Designing a minibinder against a Succinimonas Hpt domain

A binder for this site has to satisfy two kinds of chemistry on one helical surface. The target, an Hpt domain-containing protein from Succinimonas, presents small and hydrophobic side chains that offer little to hydrogen-bond with, alongside a histidine, lysines and glutamates that are costly to bury without polar partners. All structures and outcomes here are computed, so each verdict reflects a predicted interface score and no measurement of affinity.

Target sequence: MNNIDNINKKYIDETVGITGAEPFTAALGLFRTQVSEYIASCRTYFRKGEYEEAGRELHKIKGAASSIGLSRLAVKAKEMELSLLEKRENYPFDPEIAAFNELVVQDEATLGQYLKSFPE

Starting binder, 81 residues: MRRRGEEGGEEEERREERRELEEDYEAMKDFAKNFVRAMLKAIREERERGNREEVERLERLLEKSLEFFRVRLEELERKIR

The binder engages through two helices. On the first, its Glu20, Glu23 and Asp24 face the target's His59, Lys62 and Glu81, while its Phe31 and Phe35 cover the area around the target's Ala27 and Leu30. The second runs past the target's Pro23 and Thr19 toward Tyr11. Each variant mutates the best design so far, initially this one, and is compared with it.

Variant 1. Glutamate 23 to tyrosine and serine 65 to arginine together make a design far inferior by the score. The binder's Glu23, on the first helix, rested against the target's His59, and its Ser65, on the second, only grazed the target's Pro23. Both replacements are bulkier and might crowd the interface, but no reliable pose emerges to test that idea.

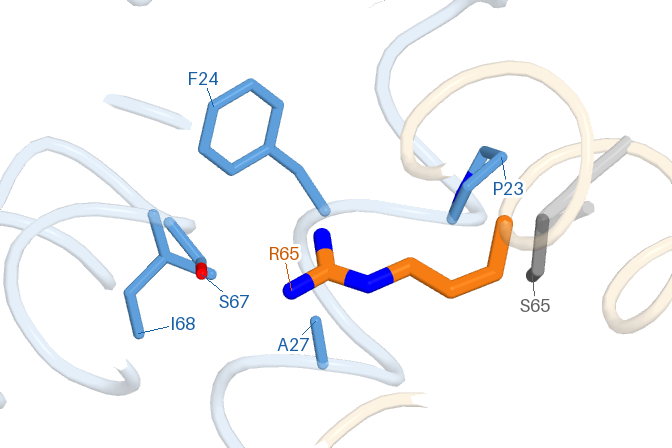
Serine 65 to arginine, laid onto the earlier pose near the target's Pro23, Phe24 and Ala27, with the old side chain gray, the new one orange and target residues blue. Dashes in these pictures mark polar contacts in a single prediction; some don't hold up in repeat predictions, and the text doesn't count them.

Variant 2. With phenylalanine 35 to isoleucine, serine 65 to phenylalanine and glutamate 67 to tyrosine, predicted affinity is essentially unchanged. The binder's Ile35 keeps the target's Ala27 and Leu30 but gives up Ala26, which the new Phe65 now covers. The binder's Tyr67 adds the target's Ile18 to an existing contact with Thr19. Gains and losses may cancel, and the mutations are not kept.

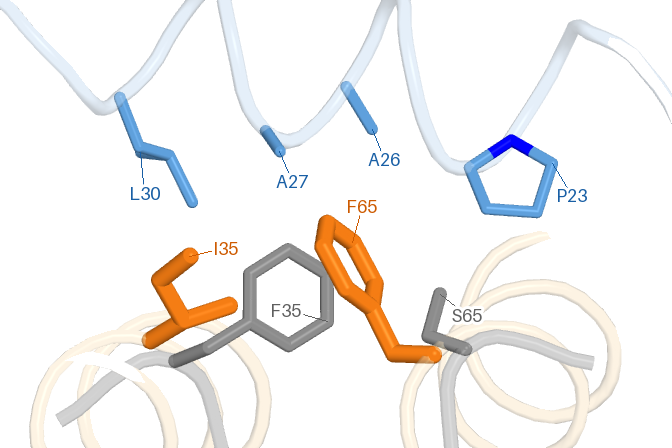
Phenylalanine 35 to isoleucine and serine 65 to phenylalanine, with the target's Pro23, Ala26, Ala27 and Leu30.

Variant 3. Methionine 28 to histidine, asparagine 34 to leucine and leucine 61 to glycine decrease predicted affinity. The binder's His28 still meets the target's Ser67, and its Leu34 trades a hydrogen bond to the target's Gln34 for added packing on Leu30. Glycine, a poor helix former, abandons the target's Glu22 and Pro23, while the binder's Phe31 loses the target's Gln34 and Ala64. The lost packing is a plausible cause.

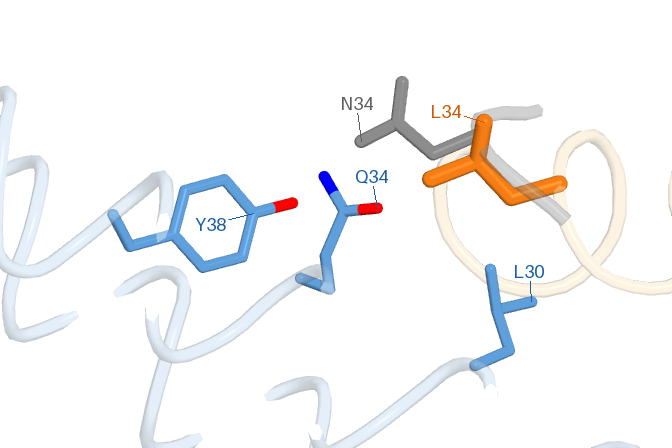
Asparagine 34 to leucine, beside the target's Leu30, Gln34 and Tyr38.

Variant 4. Lysine 64 to leucine with arginine 72 to tyrosine, both on the second helix, scores about level. Binder position 64 only brushes the target with either side chain. The binder's Tyr72 stays against the target's Tyr11 and exchanges arginine's hydrogen bond to Thr15 for contact with Ser66 and Ser67. This looks like an even trade and is not carried forward.

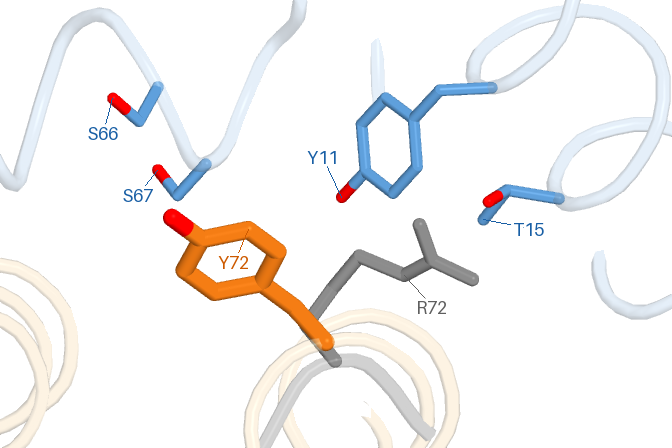
Arginine 72 to tyrosine, with the target's Tyr11, Thr15, Ser66 and Ser67.

Variant 5. The combination of glutamate 23 to aspartate, aspartate 24 to glutamate and leucine 61 to asparagine is inferior by the score. The acid swaps preserve charge but alter reach, which could matter where the binder's Asp24 hydrogen-bonds to the target's His59 and pairs with Lys62. Asparagine also puts a polar group where leucine covered the target's Pro23. With the pose uncertain, both explanations are conjecture.

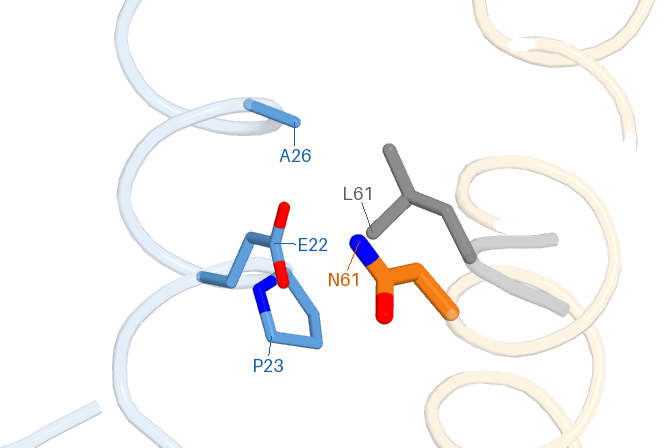
Leucine 61 to asparagine, near the target's Glu22, Pro23 and Ala26.

Variant 6. Asparagine 34 to proline, glutamate 67 to proline and arginine 72 to alanine sharply decrease predicted affinity. The original side chains touched the target's Gln34, Thr19, Tyr11 and Thr15, and the variant cannot be placed with confidence. Proline lacks the amide hydrogen that a helix needs, so one in each binding helix is the likeliest trouble.

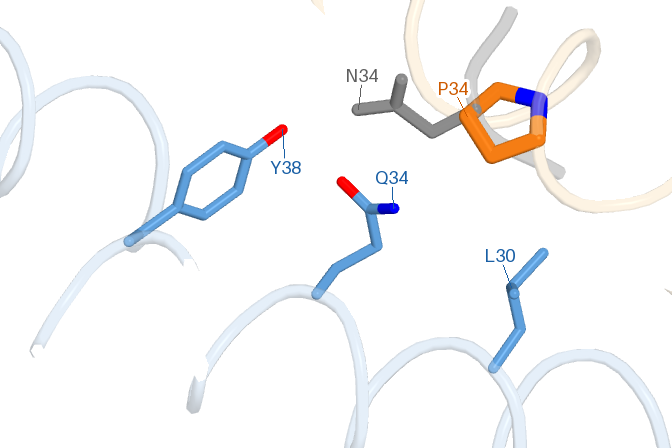
Asparagine 34 to proline, with the target's Leu30, Gln34 and Tyr38.

Variant 7. After aspartate 24 to asparagine and leucine 61 to lysine, predicted affinity decreases. A neutral amide cannot form aspartate's salt bridge with the target's Lys62, and lysine brings a charge to where leucine lay over the target's Pro23. The neighbouring Glu22 on the target could in principle pair with that lysine, but no dependable pose shows it doing so.

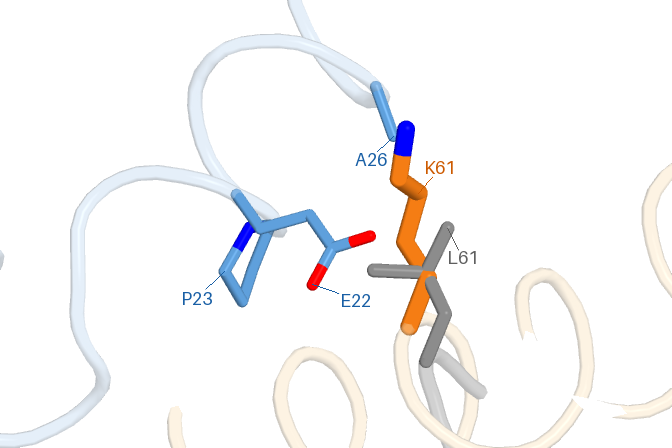
Leucine 61 to lysine, laid onto the earlier pose near the target's Glu22, Pro23 and Ala26.

Variant 8. Phenylalanine 31 to leucine, leucine 61 to isoleucine and phenylalanine 68 to isoleucine give a far inferior score. The binder's Phe31 sat among the target's Ala27, Leu30, Phe31, Gln34, Ala64 and Ser67, and its Phe68 against the target's Thr15, Pro23 and Phe24. All three replacements are still hydrophobic, so size and shape probably matter here, although no trustworthy pose remains to inspect.

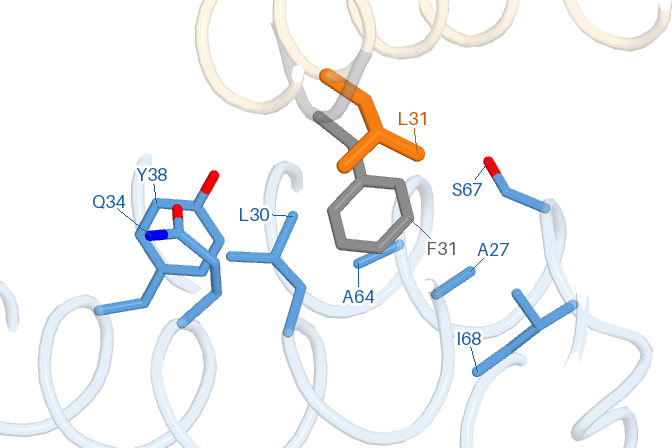
Phenylalanine 31 to leucine, laid onto the earlier pose among the target's Ala27, Leu30, Gln34, Ala64 and Ser67.

Variant 9. Methionine 28 to serine, leucine 61 to glycine and lysine 64 to glutamate prove inferior by the score. The first two strip away side chains that met the target's Ser67 and Pro23, and the third puts an acid near the target's Glu22. The binding mode is unresolved. Every variant replacing the binder's Leu61 has scored lower, though always with other mutations present.

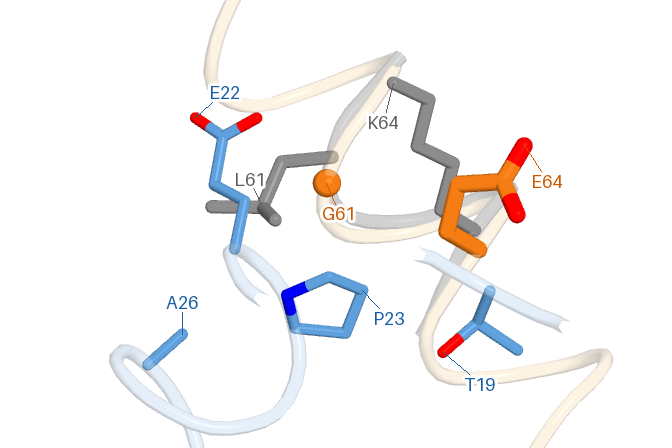
Leucine 61 to glycine and lysine 64 to glutamate, laid onto the earlier pose near the target's Thr19, Glu22 and Pro23.

Variant 10. Arginine 4 to glutamine together with phenylalanine 68 to methionine greatly increases predicted affinity. Binder position 4 has no lasting contact either way. On the second helix, Met68 keeps the target's Thr15, Pro23 and Phe24 and adds Thr19, perhaps because a flexible, unbranched chain follows this surface better than a ring. The first helix gains a contact with the target's Gly63 but loses the salt bridge from binder Glu20 to target Lys62. Methionine is the likelier contributor, though it is not tested alone. This becomes the best design so far.

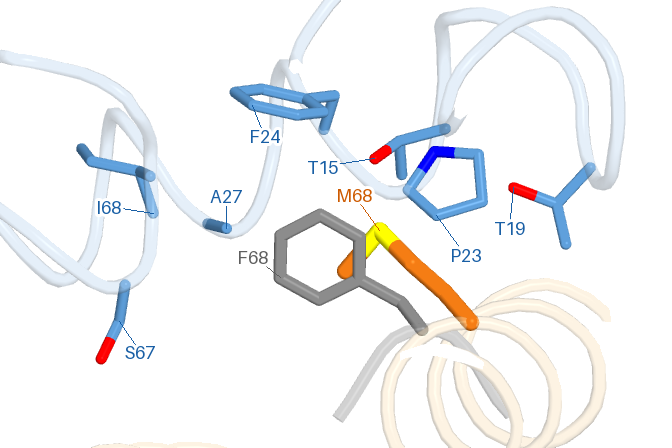
Phenylalanine 68 to methionine, among the target's Thr15, Thr19, Pro23 and Phe24.

Variant 11. Glutamate 23 to arginine, asparagine 34 to leucine and alanine 38 to methionine yield a design superior by the score. All three first-helix positions had been only marginally in contact. The binder's Arg23 now hydrogen-bonds to the target's His59 and forms a salt bridge with Glu81, despite the like charge of Lys78 nearby. The binder's Leu34 lies against the target's Gln34, its Met38 reaches the target's Leu30, and its Glu20 regains the target's Lys62. Better charge pairing and wider hydrophobic cover may both help. Leu34 also appeared in the lower-scoring variant 3, so its own effect is unclear. All three are kept.

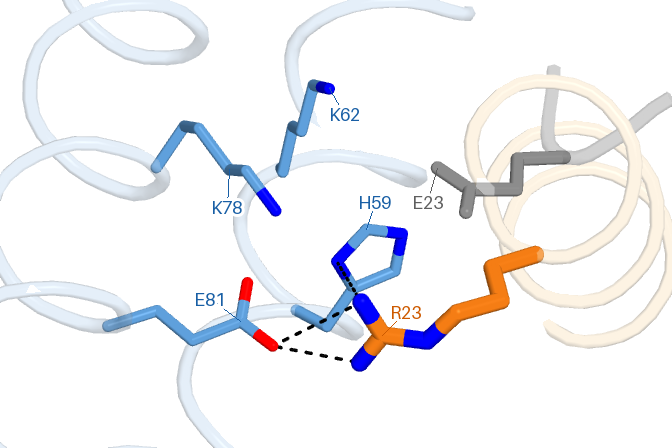
Glutamate 23 to arginine, with the target's His59, Lys62, Lys78 and Glu81.

Variant 12. Methionine 28 to threonine, phenylalanine 31 to methionine and serine 65 to arginine cause a large decrease in predicted affinity, and no convincing pose is found. The binder's Met28 lay on the target's Gly63 and Ser66, and its Phe31 on the target's Leu30, Phe31, Ala64 and Ser67. Loss of that ring recalls variant 8, but Arg65 recalls variant 1, so the cause is ambiguous.

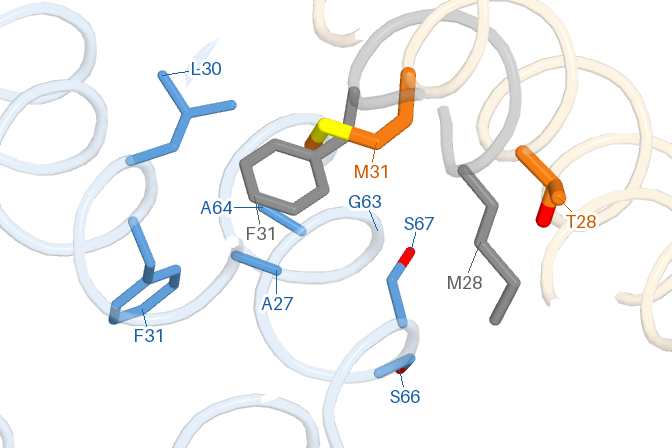
Phenylalanine 31 to methionine and methionine 28 to threonine, laid onto the earlier pose by the target's Leu30, Phe31, Gly63 and Ser67.

Variant 13. With aspartate 30 to glutamate, glutamate 67 to isoleucine and valine 71 to isoleucine, predicted affinity increases. Binder position 30 stays out of contact. The binder's Ile67 retains the target's Thr19, without a carboxylate, though it gives up Ile18. Its Ile71, one carbon larger than valine, settles on that Ile18, which valine only skimmed. A more hydrophobic face plausibly suits this patch, and the three mutations pass into the best design so far.

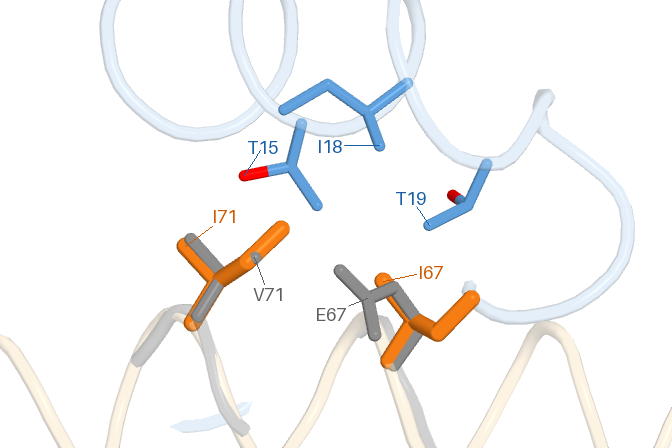
Glutamate 67 to isoleucine and valine 71 to isoleucine, against the target's Thr15, Ile18 and Thr19.

Variant 14. Glutamate 10 to proline and arginine 81 to glutamine leave the score much as it was. Neither binder position, one early in the first helix and one at the chain's end, holds a contact before or after. Unlike those in variant 6, this proline lies away from the interface, which may explain why it is tolerated. Neither mutation is kept.

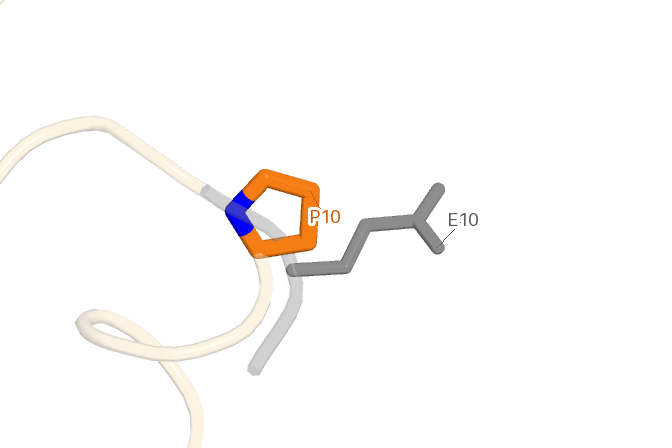
Glutamate 10 to proline, with no target residue close enough to draw.

Variant 15. Glycine 5 to tyrosine, glycine 8 to leucine and glutamate 22 to arginine make no appreciable difference to predicted affinity. None of these first-helix positions engages the target in either design, so the added bulk and reversed charge apparently have nothing to act on. They are left behind.

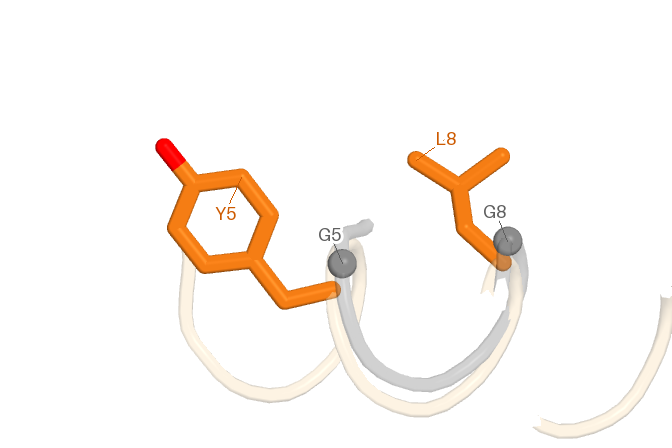
Glycine 5 to tyrosine and glycine 8 to leucine, with no target residue near enough to show.

Variant 16. Arginine 19 to alanine with lysine 64 to arginine scores about the same. Binder position 19 makes no steady contact. The binder's Arg64 does far more than lysine did, forming a salt bridge with the target's Glu22, hydrogen-bonding to the backbone of Thr19 and lying against Thr19 and Pro23. These new contacts do not explain the flat result, and the variant is set aside.

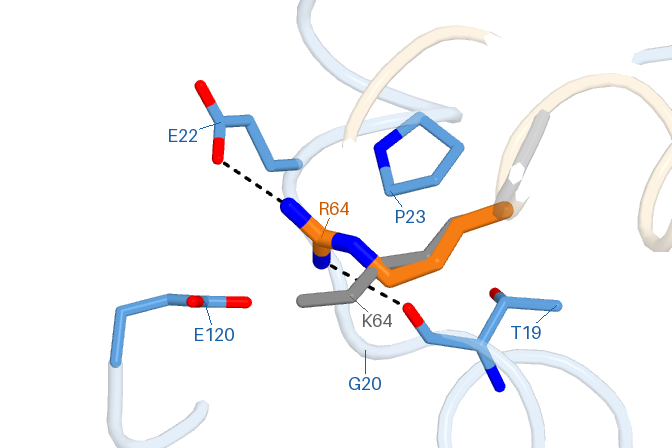
Lysine 64 to arginine, beside the target's Thr19, Glu22 and Pro23.

Variant 17. Glycine 8 to leucine, arginine 72 to alanine and arginine 81 to glutamine leave predicted affinity roughly unchanged. Binder positions 8 and 81 remain out of contact. The binder's Ala72 still touches the target's Tyr11 but loses arginine's hydrogen bond to the backbone of the target's Ser66. That bond seems dispensable, which strengthens the case against the prolines in variant 6. These mutations are not adopted.

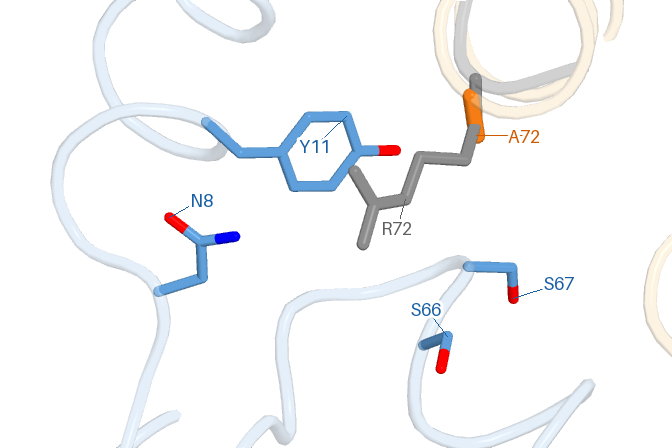
Arginine 72 to alanine, with the target's Asn8, Tyr11, Ser66 and Ser67.

The best design overall is variant 13, which also carries the mutations of variants 10 and 11. It is far superior to the starting binder by the score, and its interface is predicted with confidence.

Final sequence: MRRQGEEGGEEEERREERRELERDYEAMKEFAKLFVRMMLKAIREERERGNREEVERLERLLEKSLIMFRIRLEELERKIR

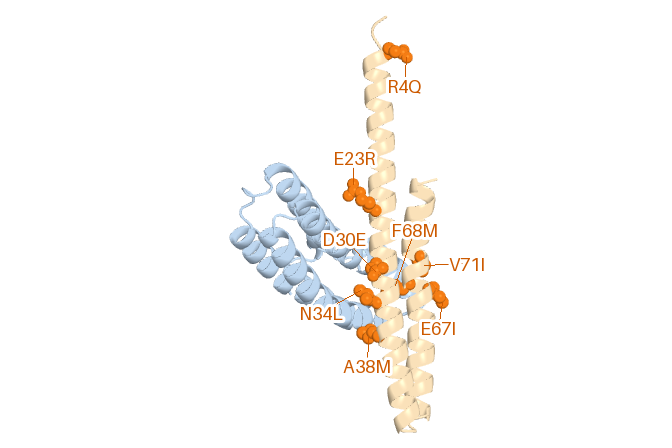
The whole final complex, with the target pale blue, the binder pale orange and side chains that differ from the start as orange spheres.

For this target, the predictions favor a broad hydrophobic face with matched charges at one end, bearing in mind that no mutation was tested alone. On the binder's first helix, they favor the ring of Phe31 between the target's Leu30, Phe31, Ala64 and Ser67, flanked by nonpolar side chains at binder positions 28, 34, 35 and 38. On the second, they favor Leu61 over the target's Pro23, a flexible Met68 across the target's Thr15, Pro23 and Phe24, and isoleucines at binder positions 67 and 71 against the target's Thr19 and Ile18. At the polar end, the favored arrangement has the binder's Glu20 and Asp24 paired with the target's Lys62, and its Arg23 reaching the target's His59 and Glu81.

The predictions argue against proline in the binding stretches of either helix and, more tentatively, against replacing the binder's Phe31, Leu61 or Asp24, or putting arginine at its position 65. Binder positions 64 and 72 accept varied side chains, and extra contacts there bring no predicted gain.